A histidine sits in a loop of dihydrofolate reductase from Micrococcaceae, offering a binder both a ring to lean on and a backbone for hydrogen bonds. Our designs for this site are 64-residue minibinders. Every structure here is computed, as is every gain, loss or tie in affinity; none is measured.

The target sequence is MSAAGSPDGRELASQIGMVWAQTSQGVIGRDGTMPWHVPEDLKHFSALTTGHPVIMGRKTWESFPEKYRPLPGRTNIVVTRQEGWAGTPEAEGAVVVSSLDEALLESQFAPGNAMVWIVGGGEIYRQSMELADVAVVTVIDSDTDGDTYAPELGERWELASSEPDEGWLESKSGTNYRITTWRRTED

The starting binder is LKVIIFYFFEDDDYYYFALSTDKGSFEKKVPKDDDLDFDDAYFEVYEEARERFGDADIRQAIYR

Computed backbone of the complex, before any changes:
Amino acid sequence: MSAAGSPDGRELASQIGMVWAQTSQGVIGRDGTMPWHVPEDLKHFSALTTGHPVIMGRKTWESFPEKYRPLPGRTNIVVTRQEGWAGTPEAEGAVVVSSLDEALLESQFAPGNAMVWIVGGGEIYRQSMELADVAVVTVIDSDTDGDTYAPELGERWELASSEPDEGWLESKSGTNYRITTWRRTED
Amino acid sequence: LKVIIFYFFEDDDYYYFALSTDKGSFEKKVPKDDDLDFDDAYFEVYEEARERFGDADIRQAIYR
Repeated sequence: MSAAGSPDGRELASQIGMVWAQTSQGVIGRDGTMPWHVPEDLKHFSALTTGHPVIMGRKTWESFPEKYRPLPGRTNIVVTRQEGWAGTPEAEGAVVVSSLDEALLESQFAPGNAMVWIVGGGEIYRQSMELADVAVVTVIDSDTDGDTYAPELGERWELASSEPDEGWLESKSGTNYRITTWRRTED
Repeated sequence: LKVIIFYFFEDDDYYYFALSTDKGSFEKKVPKDDDLDFDDAYFEVYEEARERFGDADIRQAIYR
């Protein structure tokens, strides 16, 4: 439509975040799982996302055990271009869309949409780099090998905070970790 | 055999986990109390996985 009806009446109230955990070398997975035990990160993820819409790719959705999806307390929005998938039993409980743009629009009808979380996988993170306002990244002090890697935050992203300010927290597992928050700079 | 610990829910009374394998998943819930934090609950589930599945490769699920 006309550019004259421009954005004064259009409200994008949502903050858009990405959240993941990676090793210091950027590994986020091996064979669809992580070879570490940092339960503090599981609790952190749940605390961060519960009450807000979450956006994910189909493979991430399918990685949840069927009986335990959708993740409770969160509208689960699943992006896929696979025709017919929305009509399958596999999709039960998901809000299915065909693009990240549609996912963001759909999130505007979900509870807690002042904040919207992108939870993976790698392709969805890559698409989100130019859209997200914040990235919350757990860094695991491990040199384990992997087959799946985090996107690299580009030059437009700057570290906003780190917990702890310096060094590491120690998990009860003995594995060191820290939680970093990155924000995209404006042009 | 891989056994994946999946944390999916909590309410006022319990933390809820699943132990996921290629043959299915099993719910495990751990009662909340003042002497048990989430990390303790996680490692109770981990030890149950070790007891139930022996030499299994026990992994953590993370959204990615």

That histidine is the target's His37. In the starting model, the binder's fourth strand runs along the target loop from Thr33 to Val38, while its helix covers the target's His37, Pro39 and Leu42. Its first three strands reach the target's Phe64, Pro65 and Tyr68, and its tail lies near the target's Phe45. Each candidate adds mutations to the best design so far and is compared with it.

What happens with F38H in the binder's helix and I58L and Q60M in its fourth strand? Predicted affinity falls. The smaller, more polar ring at 38 no longer reaches the target's Leu42. Both strand positions keep their backbone hydrogen bonds, but methionine cannot make the bond that the binder's Gln60 donates to the backbone of the target's Val38. Either loss could matter, and the starting design stays.

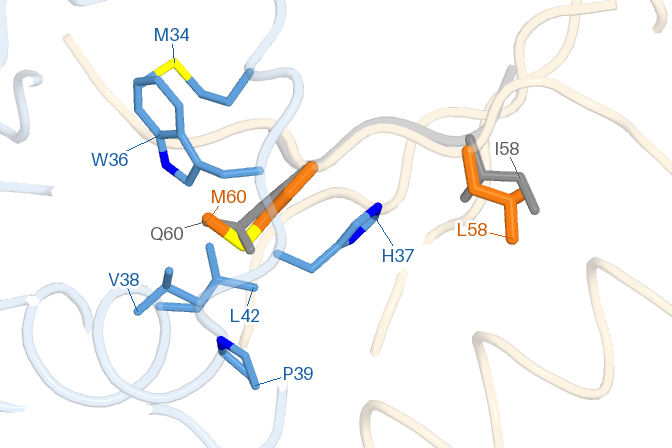
Q60M and I58L beside the target's Met34, His37, Val38 and Leu42, with old side chains gray, new ones orange and target residues blue. These views use one predicted model apiece and draw its polar contacts as dashes; only those that persist from model to model count as bonds in the text.

How about Y15Q and E27M in the strands, with Y63P in the tail? This candidate scores below the starting design. Position 15 only grazes the target either way, and 27 loses its backbone hydrogen bond to the target's Tyr68. Proline at 63 keeps the target's Phe45 and finds Val119, but gives up Phe64 and Leu71, plausibly because it is too short to span this hydrophobic pocket.

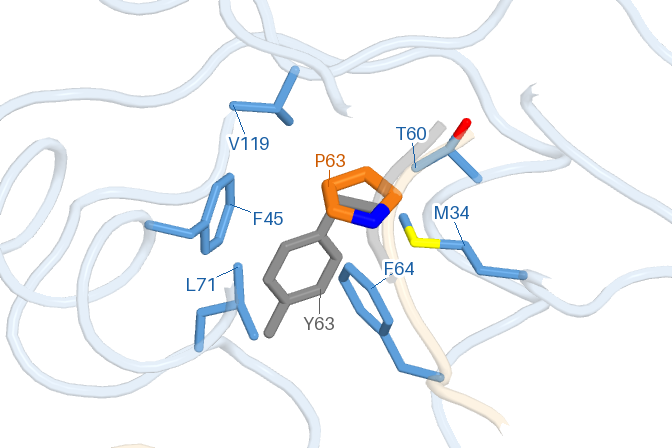
Y63P among the target's Phe45, Phe64, Leu71 and Val119.

Suppose we combine S25H, Y42F and I62M? The set is expected to hurt. Histidine at 25 gains packing against the target's Pro65, Lys67 and Tyr68. Without its hydroxyl, however, helix position 42 loses both its hydrogen bond and its packing with the target's His37. Methionine at 62 also leaves the target's Trp36 and only brushes Met34. These losses seem to outweigh the gain.

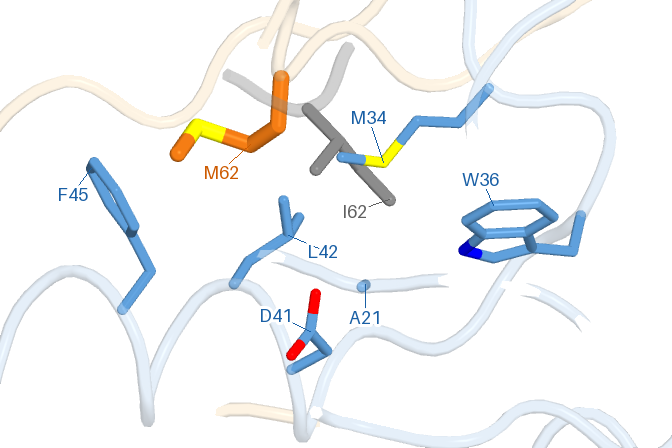
I62M near the target's Met34 and Trp36.

What do E10P, Y42Q and I62L do together? Predicted affinity decreases sharply. The model cannot place this binder with confidence, so we have no new contacts to read. Proline may disrupt the first strand, and glutamine removes the ring that lay on the target's His37, Pro39 and Leu42, but both explanations are guesses.

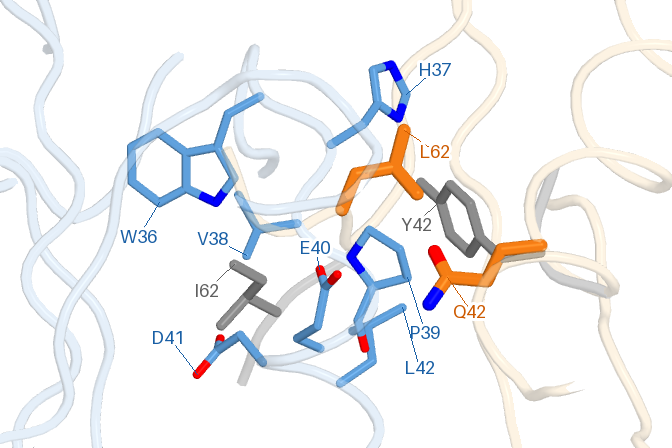
I62L and Y42Q, overlaid on the earlier pose, near the target's Trp36, His37, Pro39 and Leu42.

Now take A18I, E27M and Y63F: which way does it go? Predicted affinity rises, and all three are carried forward. Isoleucine at 18 brings a larger hydrophobic side chain to the target's Tyr68, and methionine at 27 this time keeps the backbone hydrogen bond to that residue. Phenylalanine at 63 holds the target's Phe45 and Phe64, trading Leu71 for Thr60. A ring without a hydroxyl may suit this oily pocket, though no mutation can be credited alone.

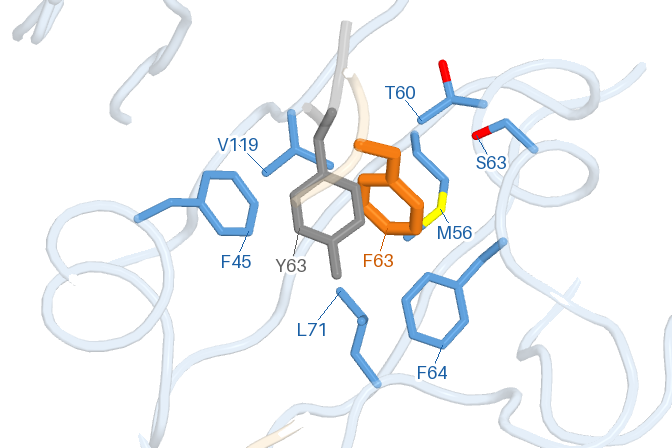
Y63F among the target's Phe45, Thr60, Phe64 and Leu71.

What about D39A by itself? It is expected to enhance affinity, and it joins the best design so far. The binder's Asp39, in the helix, makes a hydrogen bond to the backbone of the target's Glu40, but also puts two negative charges close together. Alanine gives up that contact while still packing against the target's Pro39 and Lys172. The likely lesson is that the repulsion costs more than the hydrogen bond earns.

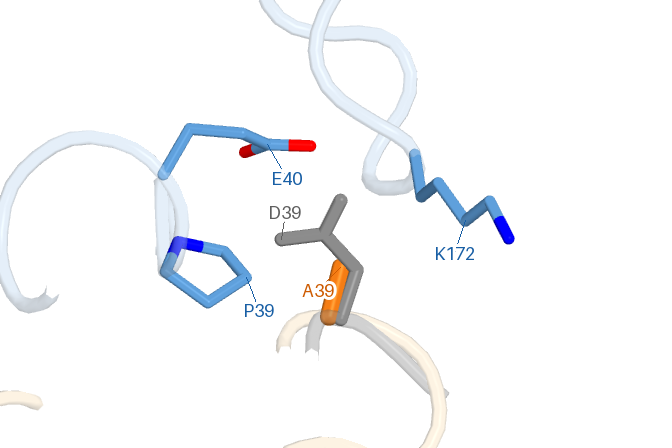
D39A beside the target's Pro39, Glu40 and Lys172.

Where do F6L, F8V and I58V, all in strands, take us? Predicted affinity falls steeply. Leucine at 6 loses the target's Ser63, and valine at 8 keeps the target's Pro72 but no longer reaches Tyr68. Position 58 retains its backbone bond to the target's His37. Shrinking two rings at once probably leaves this hydrophobic patch poorly covered, although the contact changes look modest for so large a drop.

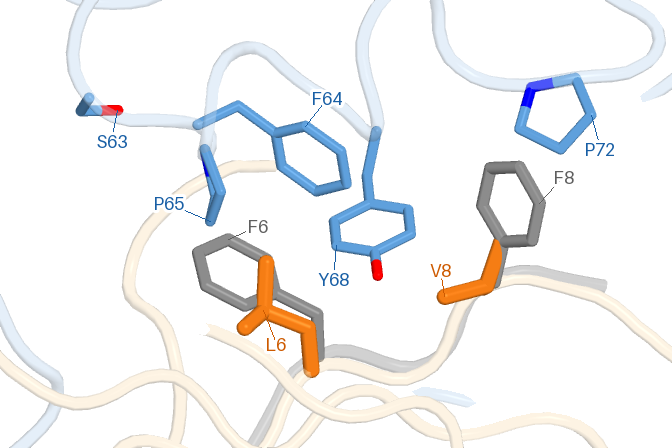
F8V and F6L facing the target's Ser63, Phe64, Pro65, Tyr68 and Pro72.

And if we make F6M, Y7N and I18F? This combination is expected to reduce affinity. Methionine at 6 finds no stable contact, and asparagine at 7 abandons the target's Leu42, Lys43 and Ser46 for Pro65. Phenylalanine at 18 touches the target's Pro65 and Tyr68, while the binder's Phe8 moves from Tyr68 to Leu42. The first strand appears to have shifted, suggesting that its rings help seat it.

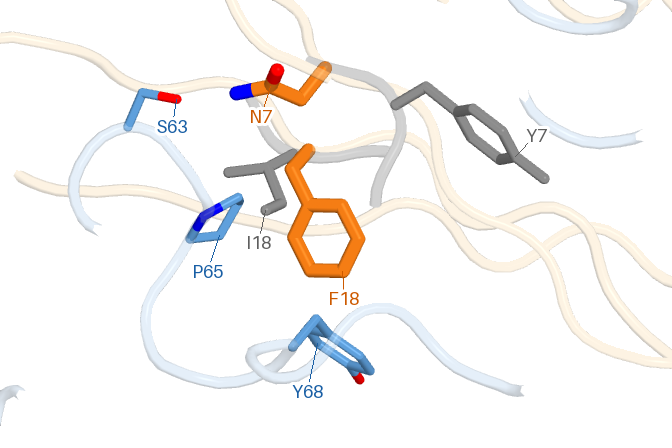
Y7N and I18F near the target's Ser63, Pro65 and Tyr68, with the old binder overlaid on the new pose.

How does a candidate with E10I, I58Q and I62E fare? It scores far below the best design so far, and no reliable arrangement of the complex emerges. The binder's Glu10 by now forms a salt bridge with the target's Lys43, which isoleucine cannot do. Glutamate at 62 would also bring a charge to where isoleucine rests on the target's Gly32, Thr33 and Met34. Either is a possible cause.

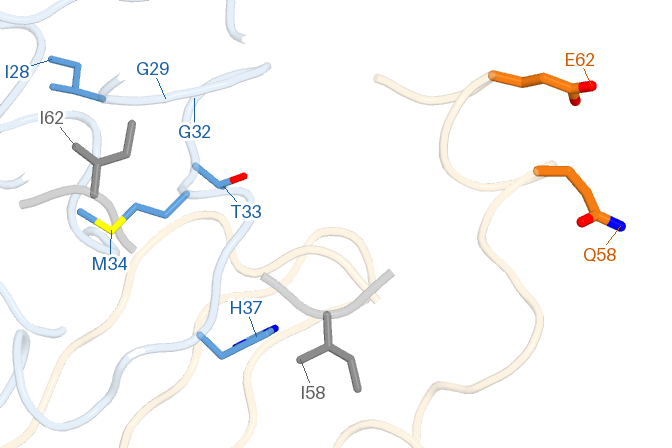
I62E and I58Q, overlaid on the earlier pose, along the target's Gly32, Thr33, Met34 and His37.

What if E10I comes with Y42L and F63A instead? Predicted affinity drops heavily, again without a trustworthy placement. Besides removing the salt bridge, this set removes the hydroxyl that bonds to the target's His37. It also deletes the ring at 63, though that ring only skims the target's Phe45 and Phe64 in the current model. We cannot divide the cost among them.

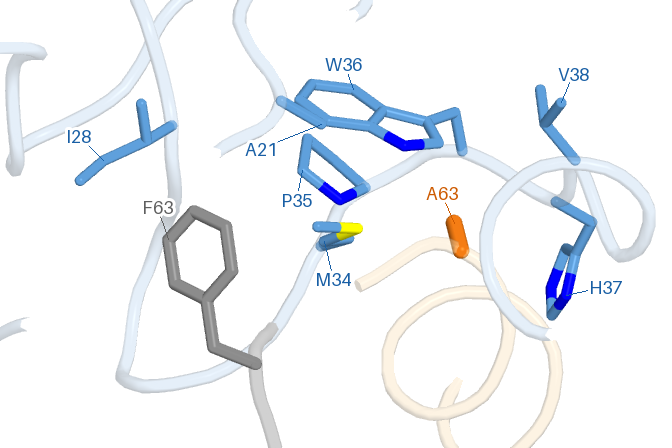
F63A, overlaid on the earlier pose, with the target's Ile28, Met34, Trp36 and His37.

Consider Y42W, R59L and Q60I: what would you expect? Predicted affinity decreases. Tryptophan still covers the target's His37 and Pro39, but loses Leu42 and the hydrogen bond to His37. Leucine at 59 gives up arginine's bonds to the target's Thr33 and the backbone of Arg30. Isoleucine at 60 cannot bond to the backbone of the target's Val38. Much of the packing survives, so the missing polar contacts are a reasonable explanation.

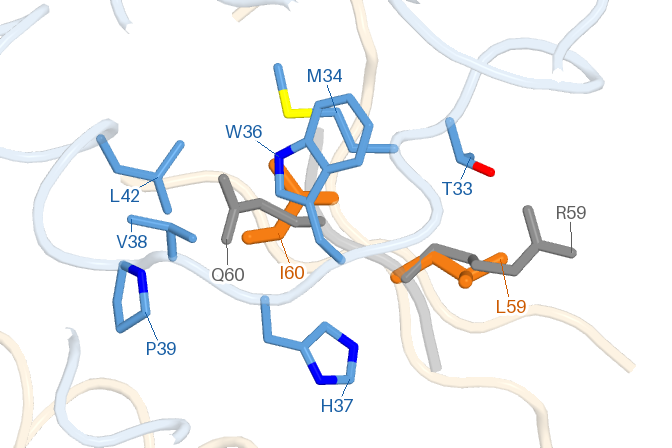
Q60I and R59L against the target's Thr33, Met34, Val38 and Leu42.

What follows from E10H, S25D and F38R? They are expected to hurt badly, and the binding geometry becomes uncertain. Histidine is a poor substitute in the salt bridge to the target's Lys43, and arginine at 38 would replace a ring on the target's Pro39 and Leu42 with a positive charge beside that same lysine. Aspartate at 25 would face the target's nonpolar Pro65. Unfavorable charges may be responsible, but we have no dependable contacts to check.

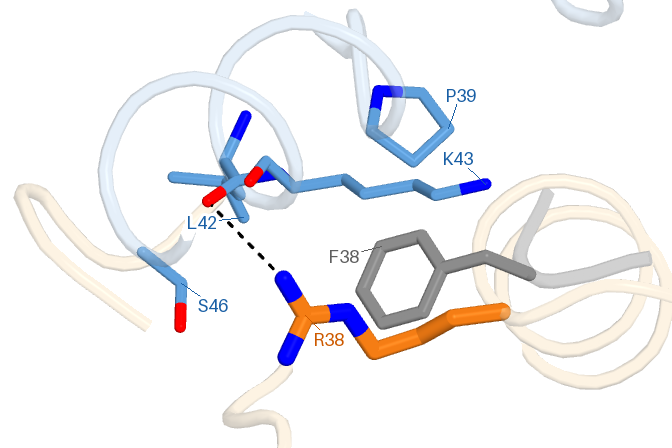
F38R beside the target's Pro39, Leu42, Lys43 and Ser46.

What does I62S do alone? Predicted affinity is about unchanged, and isoleucine stays. Serine loses the target's Gly32, keeps Thr33 and Met34, and adds a hydrogen bond to the backbone of Ile28. At this tail position, a small polar contact apparently makes up for hydrophobic bulk.

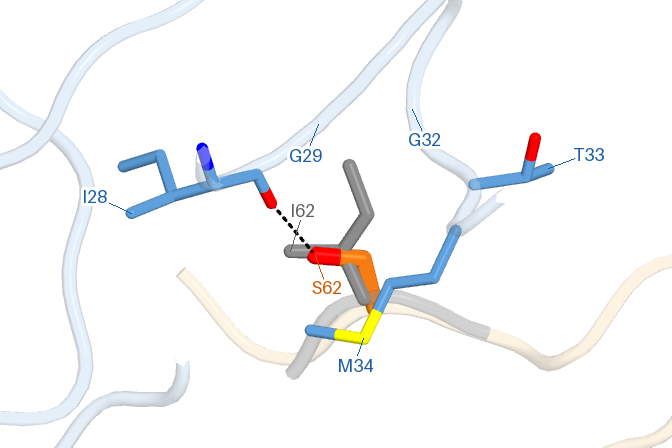
I62S beside the target's Ile28, Gly32, Thr33 and Met34.

How do F9G, R50K and I62L compare? They score roughly level with the best design so far and are not adopted. Glycine at 9 loses the target's Pro72, while helix position 50 has no lasting contact before or after. Leucine at 62 keeps isoleucine's partners and adds the target's Ile28. The effects may be small or may cancel, but I62L now seems an unlikely cause of the earlier drop alongside E10P and Y42Q.

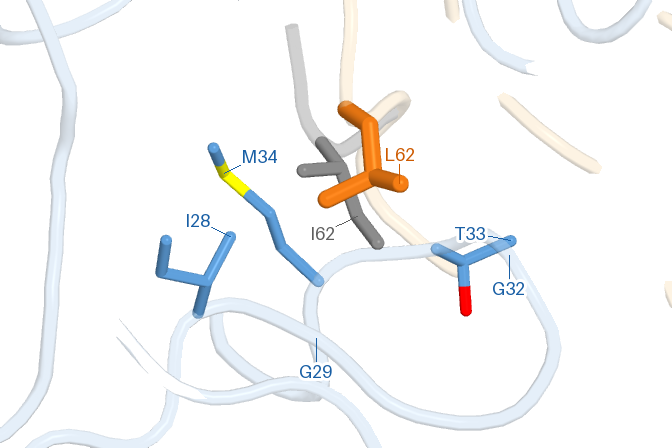
I62L beside the target's Ile28, Gly32, Thr33 and Met34.

What happens with Y7F and F8L in the first strand and D37E in a loop? Predicted affinity increases, and we keep all three. Phenylalanine at 7 preserves the contacts with the target's Leu42, Lys43 and Ser46, and glutamate at 37 preserves the salt bridge to its Lys172. Leucine at 8 holds the target's Tyr68 and Pro72, which valine could not both reach, and adds Phe64 and a backbone hydrogen bond to Arg74. That makes F8L a plausible contributor, though it is never tested alone.

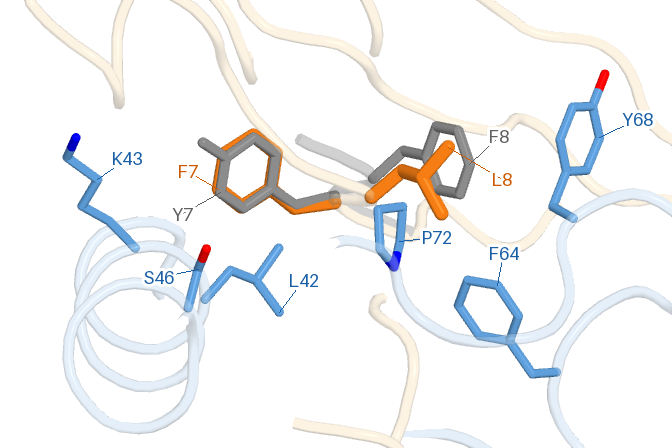
F8L and Y7F among the target's Leu42, Lys43, Ser46, Phe64, Tyr68 and Pro72.

And what of F6Y, Q60M and I62S? Predicted affinity falls a long way, with no confidently modelled complex. Tyrosine would add a hydroxyl where the binder's Phe6 meets the target's Phe64 and Pro65, and methionine again cannot bond to the target's Val38 backbone. Since I62S alone was neutral in an earlier design, suspicion rests on the other two or on the combination.

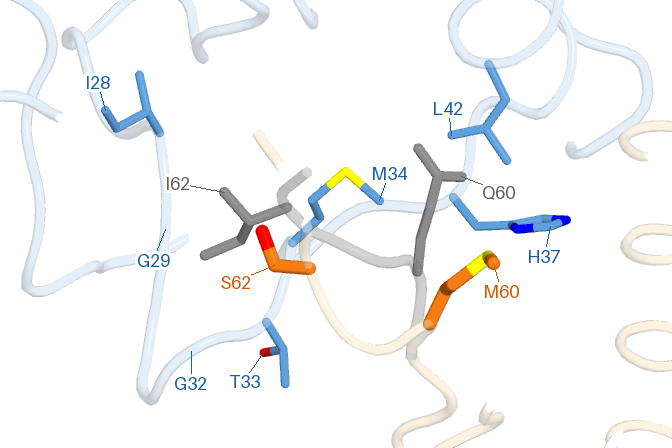
Q60M and I62S, overlaid on the earlier pose, near the target's Gly32, Thr33, Met34, His37 and Leu42.

The best design overall carries Y7F, F8L, A18I, E27M, D37E, D39A and Y63F. Its interface is confidently modelled, and its predicted affinity is far above that of the start.

Its sequence is LKVIIFFLFEDDDYYYFILSTDKGSFMKKVPKDDDLEFADAYFEVYEEARERFGDADIRQAIFR

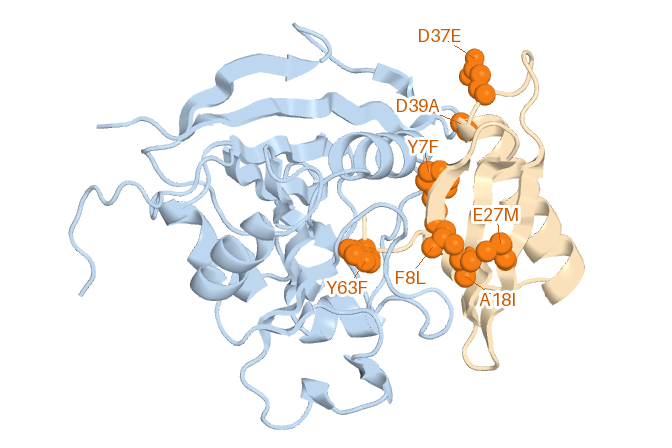
The whole final complex, with the target pale blue, the binder pale orange and the side chains that differ from the start as orange spheres.

So what does this target want? Around its loop from Thr33 to Val38, the predictions favor hydrogen bonds: the binder's Tyr42 to His37, Arg59 to Thr33 and Gln60 to the Val38 backbone, supported by backbone bonds from binder positions 58 and 60. Every candidate replacing the binder's Tyr42 or Gln60 scores lower, though always with other mutations present.

On the target's hydrophobic surfaces, the predictions favor nonpolar side chains with enough reach. The binder's Phe7 and Phe38 cover Leu42; its Phe6, Leu8, Ile18 and Met27 cover the patch around Phe64, Pro65 and Tyr68; and its Phe63 fills the pocket by Phe45. Short or polar replacements at 6, 7, 8, 38 and 63 appear only in lower-scoring candidates, whereas binder position 62 accommodates isoleucine, leucine or serine.

Finally, the predictions favor acidic side chains at binder position 10, facing the target's Lys43, and at 37 and 40, facing its Lys172. The clearest thing to avoid is aspartate at binder position 39, beside the target's Glu40, where a small neutral alanine is predicted to bind better.